Mutational analysis of a minibinder against DsrF

The target was the intracellular sulfur oxidation protein DsrF from Oceanospirillales, or possibly one domain of it.

Target sequence: MASLCILSSHTPYGSTLVRDGIETLLVAASYDLDTALVALGPGILQLLKEQAPDALPGKNTSSMLMALELYGVESVYVCQEDLHEYGLTCEDLLIETKAIARSELAGLLSSFDHVLNF

Starting binder: SKHLKLLFKFAKDENTKSPARFISNLMYVVAILIQEGEIELAIELLNRVIKLIYEEKEEDDDEIFDDLLEKAEDLKDFAEELLKNQ

Computed backbone of the complex, before any changes:
């Protein structure tokens, strides 16, 4: 089945882009596309444990992120440099992730048949 | 598909979400399925999208939903024609 990457690079605060991306990802996975999420820059904030989800417009996205594995989403990647710039490690994140170097990002993205930017 | 029904219900409850944007994203997923030759799955998803568009039109007269419906119906006609030719 074709592969689809959701590239999430916007803050979860003050916008619905993060939630739109997660919902698109879950639908695609439900239809058996090979799916992944790549979080960059402020987009990694959606993955933090104990962030202030009531500050997001609308509902908390944490439950959808925790459902990714149930829906068969294969991988969640985070930019290692961006994680370090926030003083974080993968242990700070709500779900299991793969840290990837910024230098490897273009190769990773080009390995997917489709990339949707959010 | 039970998880898919829950996903649509959850997304509809989201107050700050644009239903038109969500519908457009789903139509992109439909297009991917067609491109991959998964025509029957594409039609299944598209029927759900069309139903969602009609539900939104009951609540909202914005012409964006008329435009989305026209696009979705055109895409469905195309997909059904592909299915006949298999």
């Amino acid at each position: 089945m074709a592969s689809l990457c959701i590239l999430s690079s916007h803050t979860p605060y003050g916008s619905t882009l993060v939630r739109d991306g997660i919902e698109t990802l879950l639908v695609a996975a439900s239809y058996d596309l090979d799916t992944a999420l790549v979080a960059l820059g402020p987009g990694i904030l959606q993955l933090l444990k104990e962030q202030a989800p009531d500050a997001l417009p609308g509902k908390n996205t944490s439950s959808m992120l925790m459902a990714l594995e149930l829906y068969g989403v294969e991988s969640v990647y985070v930019c290692q440099e961006d994680l370090h710039e926030y003083g974080l490690t993968c242990e700070d994140l709500l779900i299991e992730t793969k840290a990837i170097a910024r230098s490897e990002l273009a190769g990773l993205l080009s390995s997917f048949d489709h990339v949707l930017n959010f | 598909s039970k998880h898919l029904k829950l996903l649509f219900k959850f997304a509809k409850d989201e107050n700050t979400k644009s239903p038109a944007r969500f519908i457009s994203n789903l139509m992109y997923v439909v297009a991917i399925l067609i491109q991959e030759g998964e025509i029957e799955l594409a039609i299944e998803l598209l029927n759900r999208v069309i139903k969602l568009i009609y539900e939104e039109k009951e609540e909202d007269d914005d012409e964006i939903f008329d435009d989305l419906l026209e696009k979705a119906e055109d895409l469905k006609d195309f997909a059904e024609e592909l299915l006949k030719n298999q």

All structures and outcomes below were computed, and none came from a binding measurement.

Step 1. H3F+F22M+E36R+E38I was far inferior to the starting design by the score. Binder His3, in helix 1, had made a backbone hydrogen bond to target Tyr71, while binder Phe22, Glu36 and Glu38 had rested on target Glu23, Ala2 and Met1, respectively. The variant could not be placed reliably, so the cause remained unclear.

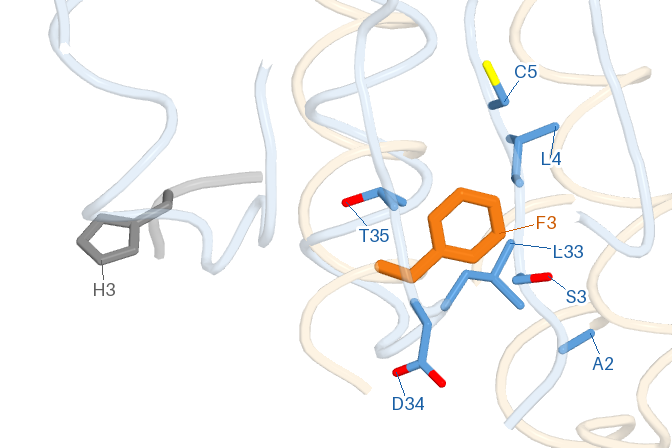
H3F overlaid on the earlier pose, with the old side chain gray, the new one orange, and target residues including Leu4 and Leu33 blue. Dashes in these pictures mark polar contacts in a single prediction; some don't hold up in repeat predictions, and the text doesn't count them.

Step 2. L4A+L7E+A11V+L45Y proved far inferior. Binder Leu4, Leu7 and Leu45 had together covered target Leu26, Val27, Ser30 and Tyr31, and binder Ala11 had grazed target Glu23. A carboxylate or a bulky ring may have suited this largely nonpolar patch poorly, but no dependable model of the complex emerged.

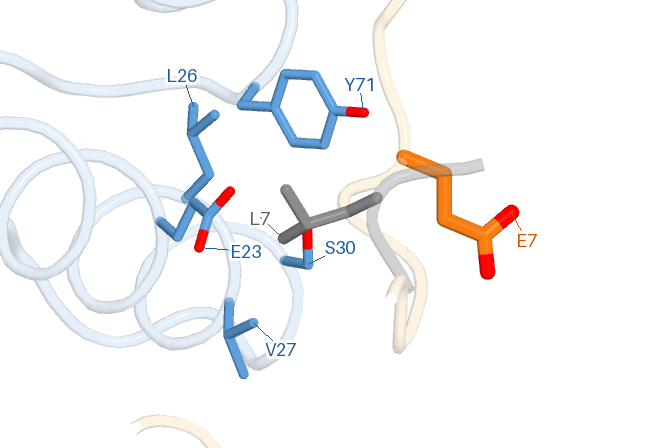
L7E superimposed on the earlier pose, with target Leu26, Val27 and Tyr71.

Step 3. R21I+Y28F+E36R+L45F was inferior by a wide margin. Binder Arg21, in helix 2, had formed a salt bridge with target Asp20 and a hydrogen bond to target Thr16, neither of which an isoleucine side chain could supply. That loss plausibly contributed, although the binding mode was uncertain and the other mutations altered residues facing target Leu116, Ala2, Val27 and Tyr31.

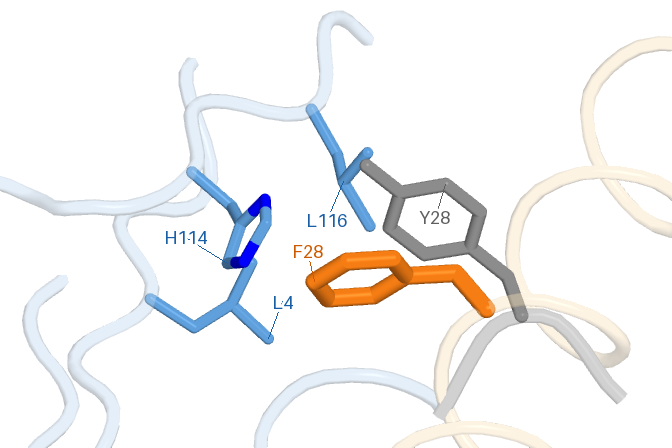
Y28F with target Leu4, His114 and Leu116.

Step 4. By the score, L7R+F10T+E14V+I32A was far inferior. Binder Phe10 had lain against target Lys59 and Met64, and binder Ile32 against target Leu4, Leu33 and His114. Shrinking both while replacing binder Leu7 with a charged residue probably removed useful nonpolar surface, though no reliable structure was obtained. Binder Glu14 had only brushed target Pro57.

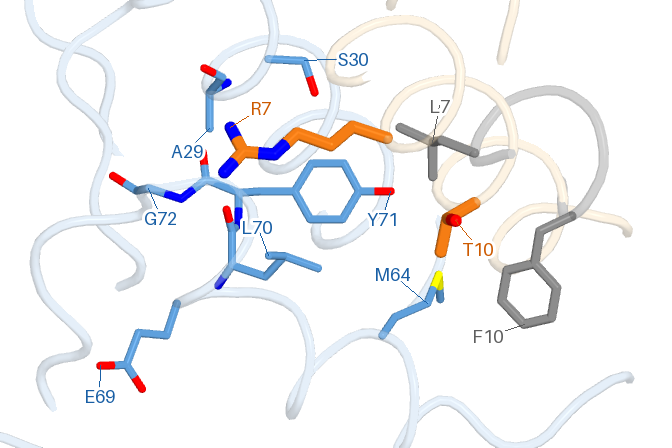
L7R and F10T overlaid on the earlier pose, with target Ser30, Met64 and Tyr71.

Step 5. L4A+L7V was about level with the starting design, which remained the current lead. Both shortened helix 1 residues lost their steady contacts, position 4 with target Ser30 and Tyr31 and position 7 with target Leu26 and Val27. Binder Glu36 gained contact with target Met1. The two leucines thus appeared dispensable in this setting.

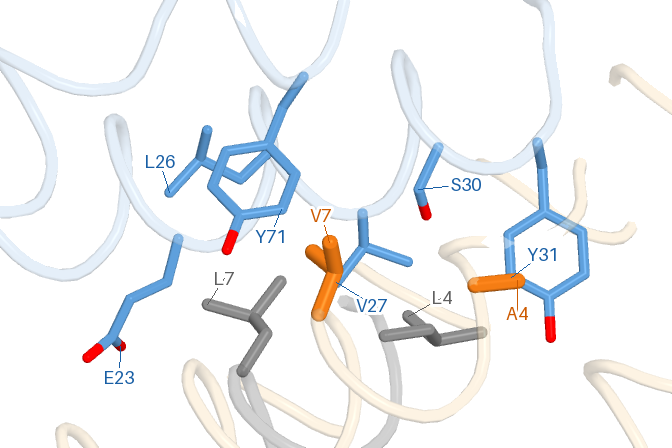
L7V and L4A with target Leu26, Val27, Ser30 and Tyr31.

Step 6. E14L+R21K was inferior to the current lead. Binder Glu14 had been marginal at the interface, whereas Arg21 had bonded to target Thr16 and Asp20. Lysine kept the charge but lacked arginine's branched array of hydrogen-bond donors, which may have mattered. The variant's placement was doubtful, and neither mutation was isolated.

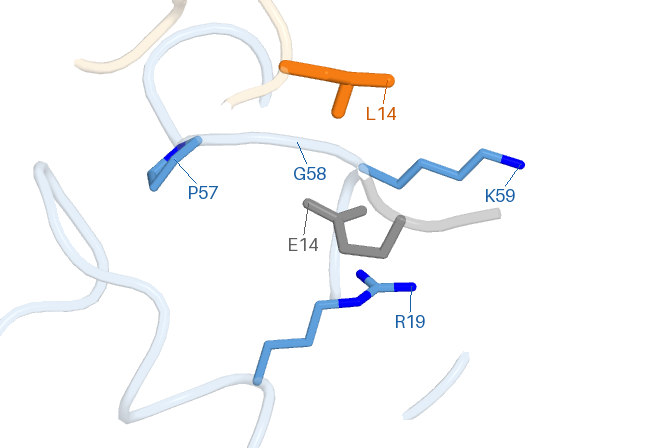
E14L laid onto the earlier pose, with target Arg19, Pro57 and Lys59.

Step 7. Y28F+I32A+L33A+L41F came out far inferior. Binder Ile32 and Leu33 had spanned target Leu4, Tyr31, Leu33 and His114, flanked by binder Tyr28 on target Leu116 and binder Leu41 on target Tyr31. Two alanines probably left this face of helix 2 underfilled, although the new contacts could not be established.

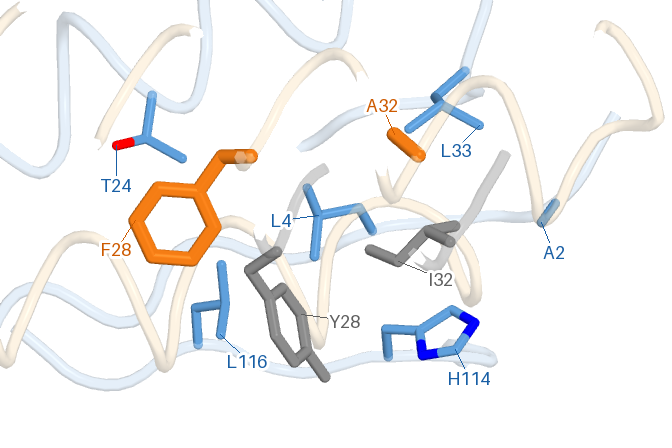
I32A and Y28F overlaid on the earlier pose, with target Leu4, Leu33, His114 and Leu116.

Step 8. L7V+L45I was also far inferior. Since L7V had been tolerated in step 5, albeit beside L4A, suspicion fell on binder Leu45, which had reached from helix 3 to target Val27 and Tyr31. Isoleucine branches closer to the backbone and may have fitted less well, but there was no trustworthy model to confirm this.

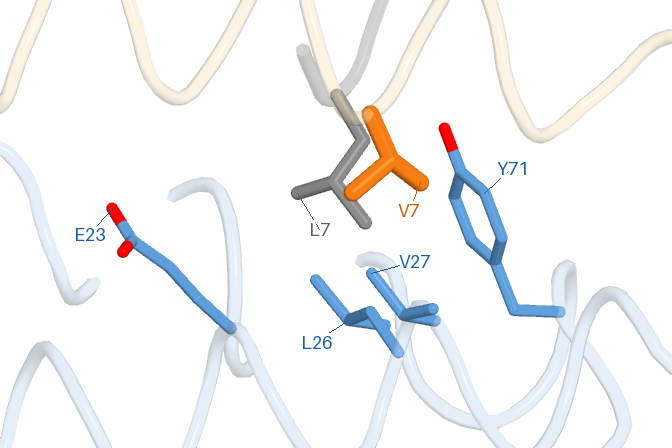
L7V with target Glu23, Leu26, Val27 and Tyr71.

Step 9. L41D+E44D was superior by the score and became the current lead. In binder helix 3, Asp41 preserved the contact with target Tyr31, while Asp44 pressed against that tyrosine and hydrogen-bonded to it, where Glu44 had scarcely reached it. Binder Glu36 also gained a hydrogen bond to the backbone of target Ala2. The shorter acid at position 44 may have met the tyrosine hydroxyl better, though the mutations were not tested separately.

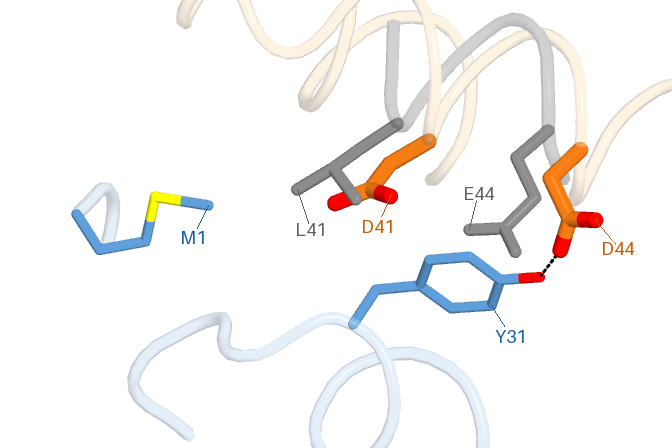
E44D and L41D with target Met1 and Tyr31.

Step 10. I32F+L45K was far inferior to the new lead. Binder Ile32 had sat against target Leu33 and His114, and binder Leu45 against target Val27 and Tyr31. Crowding by the ring and burial of the lysine charge were both plausible causes, as neither could be checked against a reliable structure.

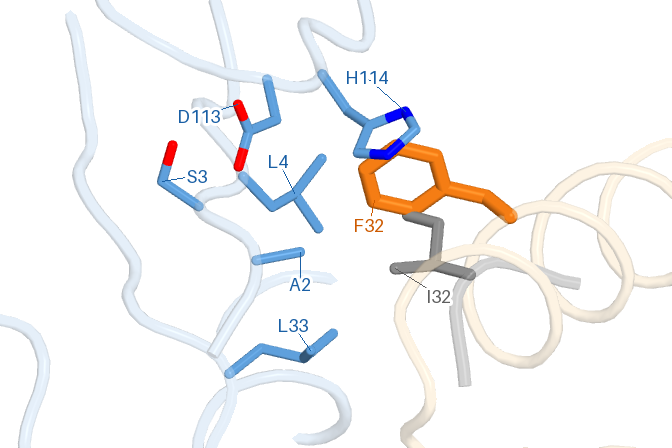
I32F superimposed on the earlier pose, with target Leu4, Leu33 and His114.

Step 11. A11L+E38K proved superior and was carried forward. Binder Leu11 reached target Glu23, where alanine had made no steady contact. In the loop after helix 2, the Glu38 contact with target Met1 gave way to a hydrogen bond from Lys38 to the backbone of target Tyr31, a natural pairing for an amine donor. The binder shifted, bringing its Leu4 and Leu7 onto the target, while its Phe22 and Tyr28 left target Glu23 and His114. Either mutation could have driven the gain.

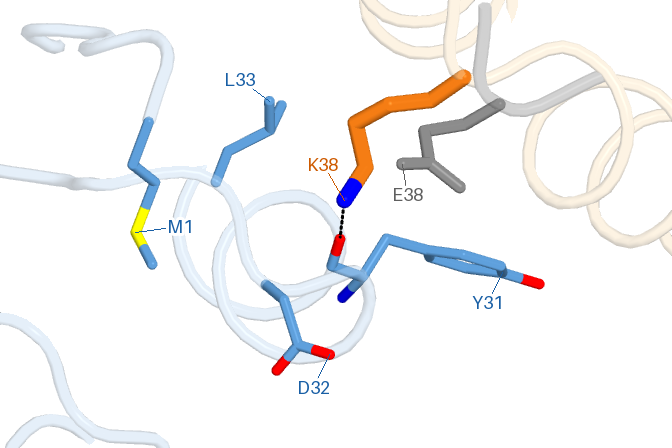
E38K with target Met1, Tyr31, Asp32 and Leu33.

Step 12. I32N+E36W was inferior by a large margin. Binder Ile32 had nestled among target Leu4, Leu33, His114 and Leu116, and binder Glu36 had hydrogen-bonded to that histidine, despite lying near the like charge of target Asp113. No convincing complex was predicted. A polar amide among leucines, or the loss of the glutamate's bond, may have outweighed any relief of repulsion.

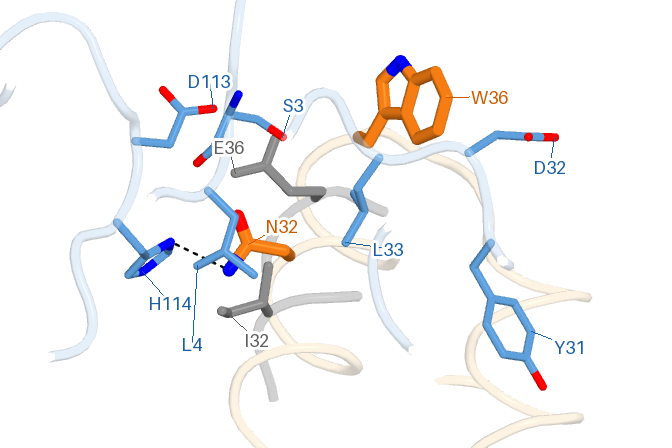
E36W and I32N with target Leu4, Leu33, Asp113 and His114.

Step 13. N15G+L75M was inferior by the score. In the binder's loop, Asn15 had hydrogen-bonded to target Glu23, whereas Gly15 bonded through its backbone to target Arg19. Binder Phe10 also lost touch with target Asn60. The exchange of bonds or a looser loop may have been costly, although an indirect effect of position 75, in helix 4 and without steady target contact, was not excluded.

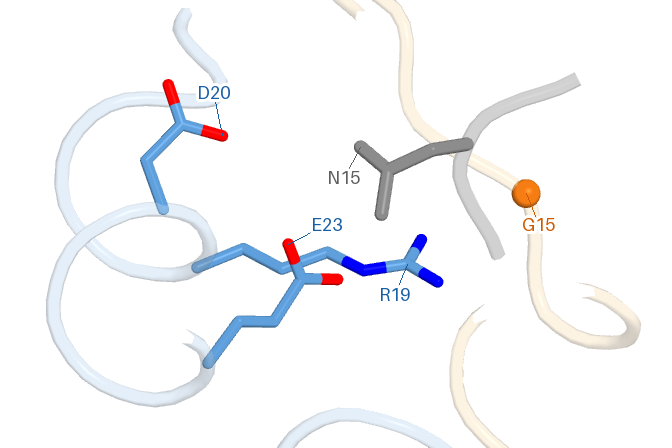
N15G with target Arg19, Asp20 and Glu23.

Step 14. S18D+N25Y was inferior to the current lead. Binder Tyr25 settled against target Phe118, which Asn25 had only skimmed, and binder Asp18 lost serine's faint contact with target Arg19. The binder moved, gaining contacts through its Phe22 and Tyr28 but losing its Asn15 bond to target Glu23 and its Arg21 packing against target Asp20. Accommodating the ring may have cost more than it returned.

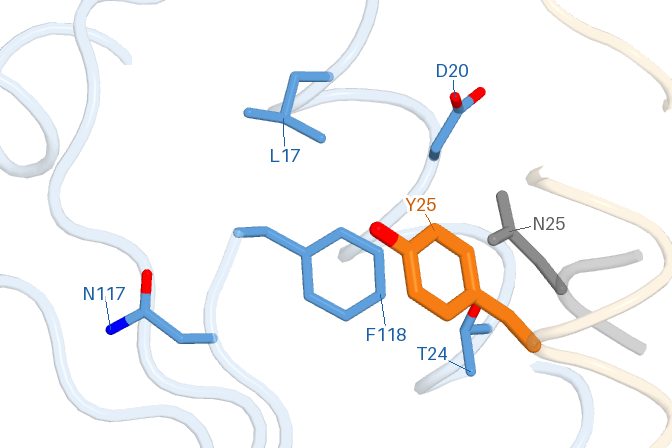
N25Y with target Asp20, Thr24 and Phe118.

Step 15. L7V+N25F turned out far inferior. Binder Val7 kept target Leu26 and Val27 but lost Tyr71, and binder Phe25 met target Phe118. The binder again shifted, with the same Asn15 and Arg21 losses, and its Glu14 no longer bonded to target Asn60. The repeated pattern suggested that an aromatic residue at position 25 displaced nearby polar contacts.

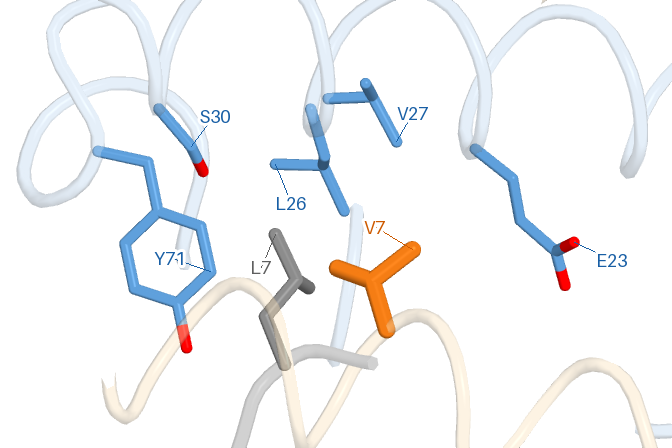
L7V with target Leu26, Val27, Ser30 and Tyr71.

Step 16. L4F+I32T+E36D+K38Y was far inferior by the score. It enlarged binder Leu4 beside target Tyr31, made position 32 smaller and more polar, shortened the acid bonded to target His114, and removed the lysine bonded to the target backbone. With the binding mode unresolved, any of these could have been responsible.

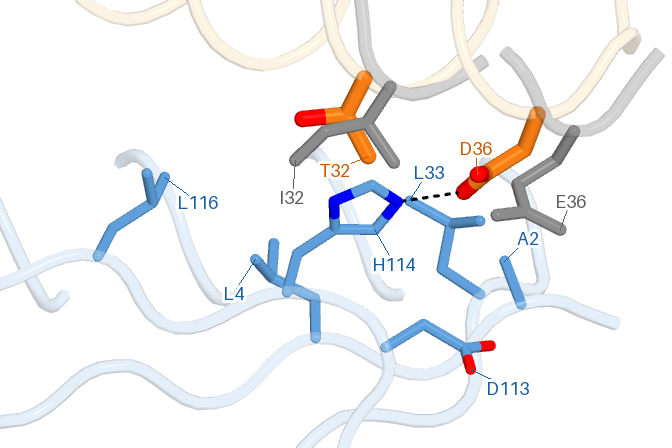
I32T and E36D with target Leu4, Leu33, Asp113 and His114.

Step 17. L4I+L7K+F10Y+N25D was inferior. Helix 1 changed partners: binder Ile4 had no steady contact, Lys7 met target Tyr13 instead of Leu26, Val27 and Tyr71, and binder Tyr10 left target Asn60 and Met64 for Pro42, Leu45 and a hydrogen bond to Tyr86. Binder Asp25 lay against target Phe118. The more polar helix face may have been less suited to its former site.

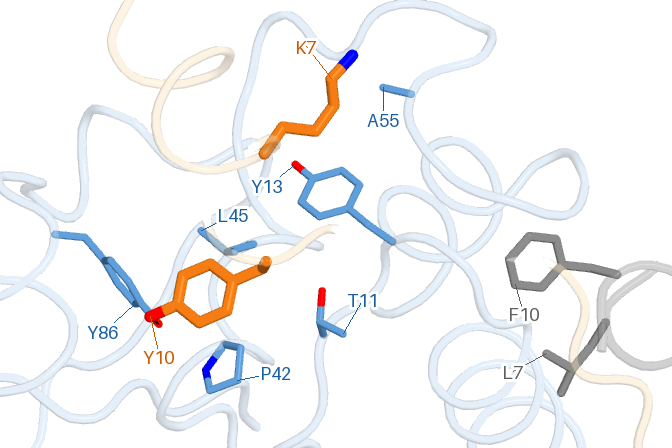
F10Y and L7K with target Tyr13, Pro42, Leu45 and Tyr86, the old binder overlaid on the new pose.

Step 18. S1N+H3K+L4A+L26V was superior and became the current lead. Unlike Ser1, binder Asn1 engaged the target, hydrogen-bonding to its Ser30 backbone and touching its Tyr31. Binder Lys3 traded histidine's slight contact with target Tyr71 for packing against target Ser30 and a salt bridge with Asp32. Binder Ala4 and Val26 retained target Tyr31 and Val27. Elsewhere, binder Phe22 gained target Glu23 and Val27, while binder Phe10, Leu11 and Glu14 lost contacts. The new polar bonds were a likely, but unisolated, source of the gain.

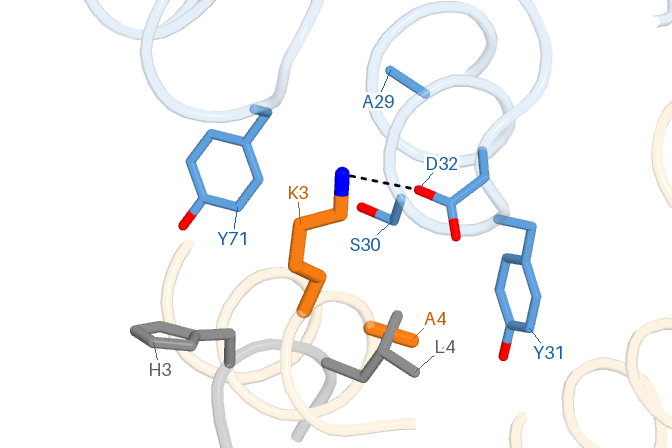
H3K and L4A with target Ser30, Tyr31, Asp32 and Tyr71.

Step 19. L7V+E59R was roughly equivalent by the score and was not kept. Binder Val7 held leucine's contacts with target Leu26, Val27 and Tyr71 and added Ser30, while position 59, in helix 3, had no steady contact before or after. Extra packing by binder Phe8, Phe10 and Leu11 brought no evident benefit.

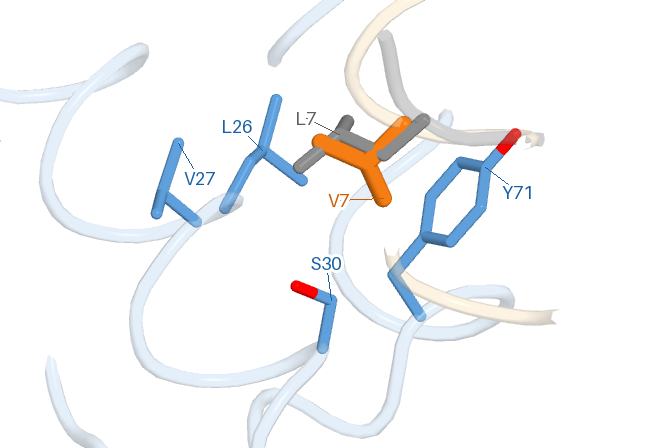
L7V shown with target Leu26, Val27, Ser30 and Tyr71.

The best design was that of step 18, which carried S1N+H3K+L4A+A11L+L26V+E38K+L41D+E44D. It was far superior to the start by the score, and its interface was predicted with confidence.

Final binder: NKKAKLLFKFLKDENTKSPARFISNVMYVVAILIQEGKIEDAIDLLNRVIKLIYEEKEEDDDEIFDDLLEKAEDLKDFAEELLKNQ

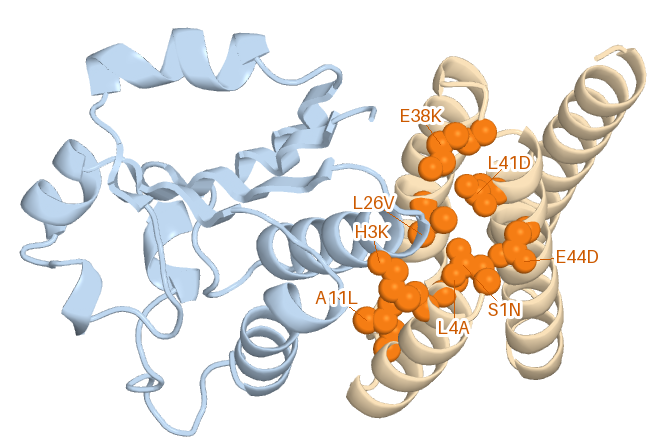
The whole final complex, with the target pale blue, the binder pale orange, and side chains that differ from the start as orange spheres.

Overall, the predictions favored a nonpolar center. Binder Leu7, Phe22, Val26, Val29 and Leu45 surrounded target Val27, binder Phe10 covered target Met64 and Ala67, and binder Tyr28, Ile32 and Leu33 met the patch formed by target Leu4, Leu33, His114 and Leu116. Alanine was tolerated at binder position 4, and valine at position 7 only in some combinations.

Around that center, they favored polar partners for target Ser30, Tyr31 and Asp32: hydrogen-bond donors at binder positions 1 and 38, a positive charge at 3, and short acids at 41 and 44. They also favored keeping binder Arg21 against target Thr16 and Asp20, and binder Glu36 against target His114.

The predictions disfavored every variant that replaced binder Arg21, Ile32, Glu36 or Leu45, placed a charge at position 7, or put an aromatic ring at 25. Because mutations always came in groups, these preferences remained inferences about the individual positions.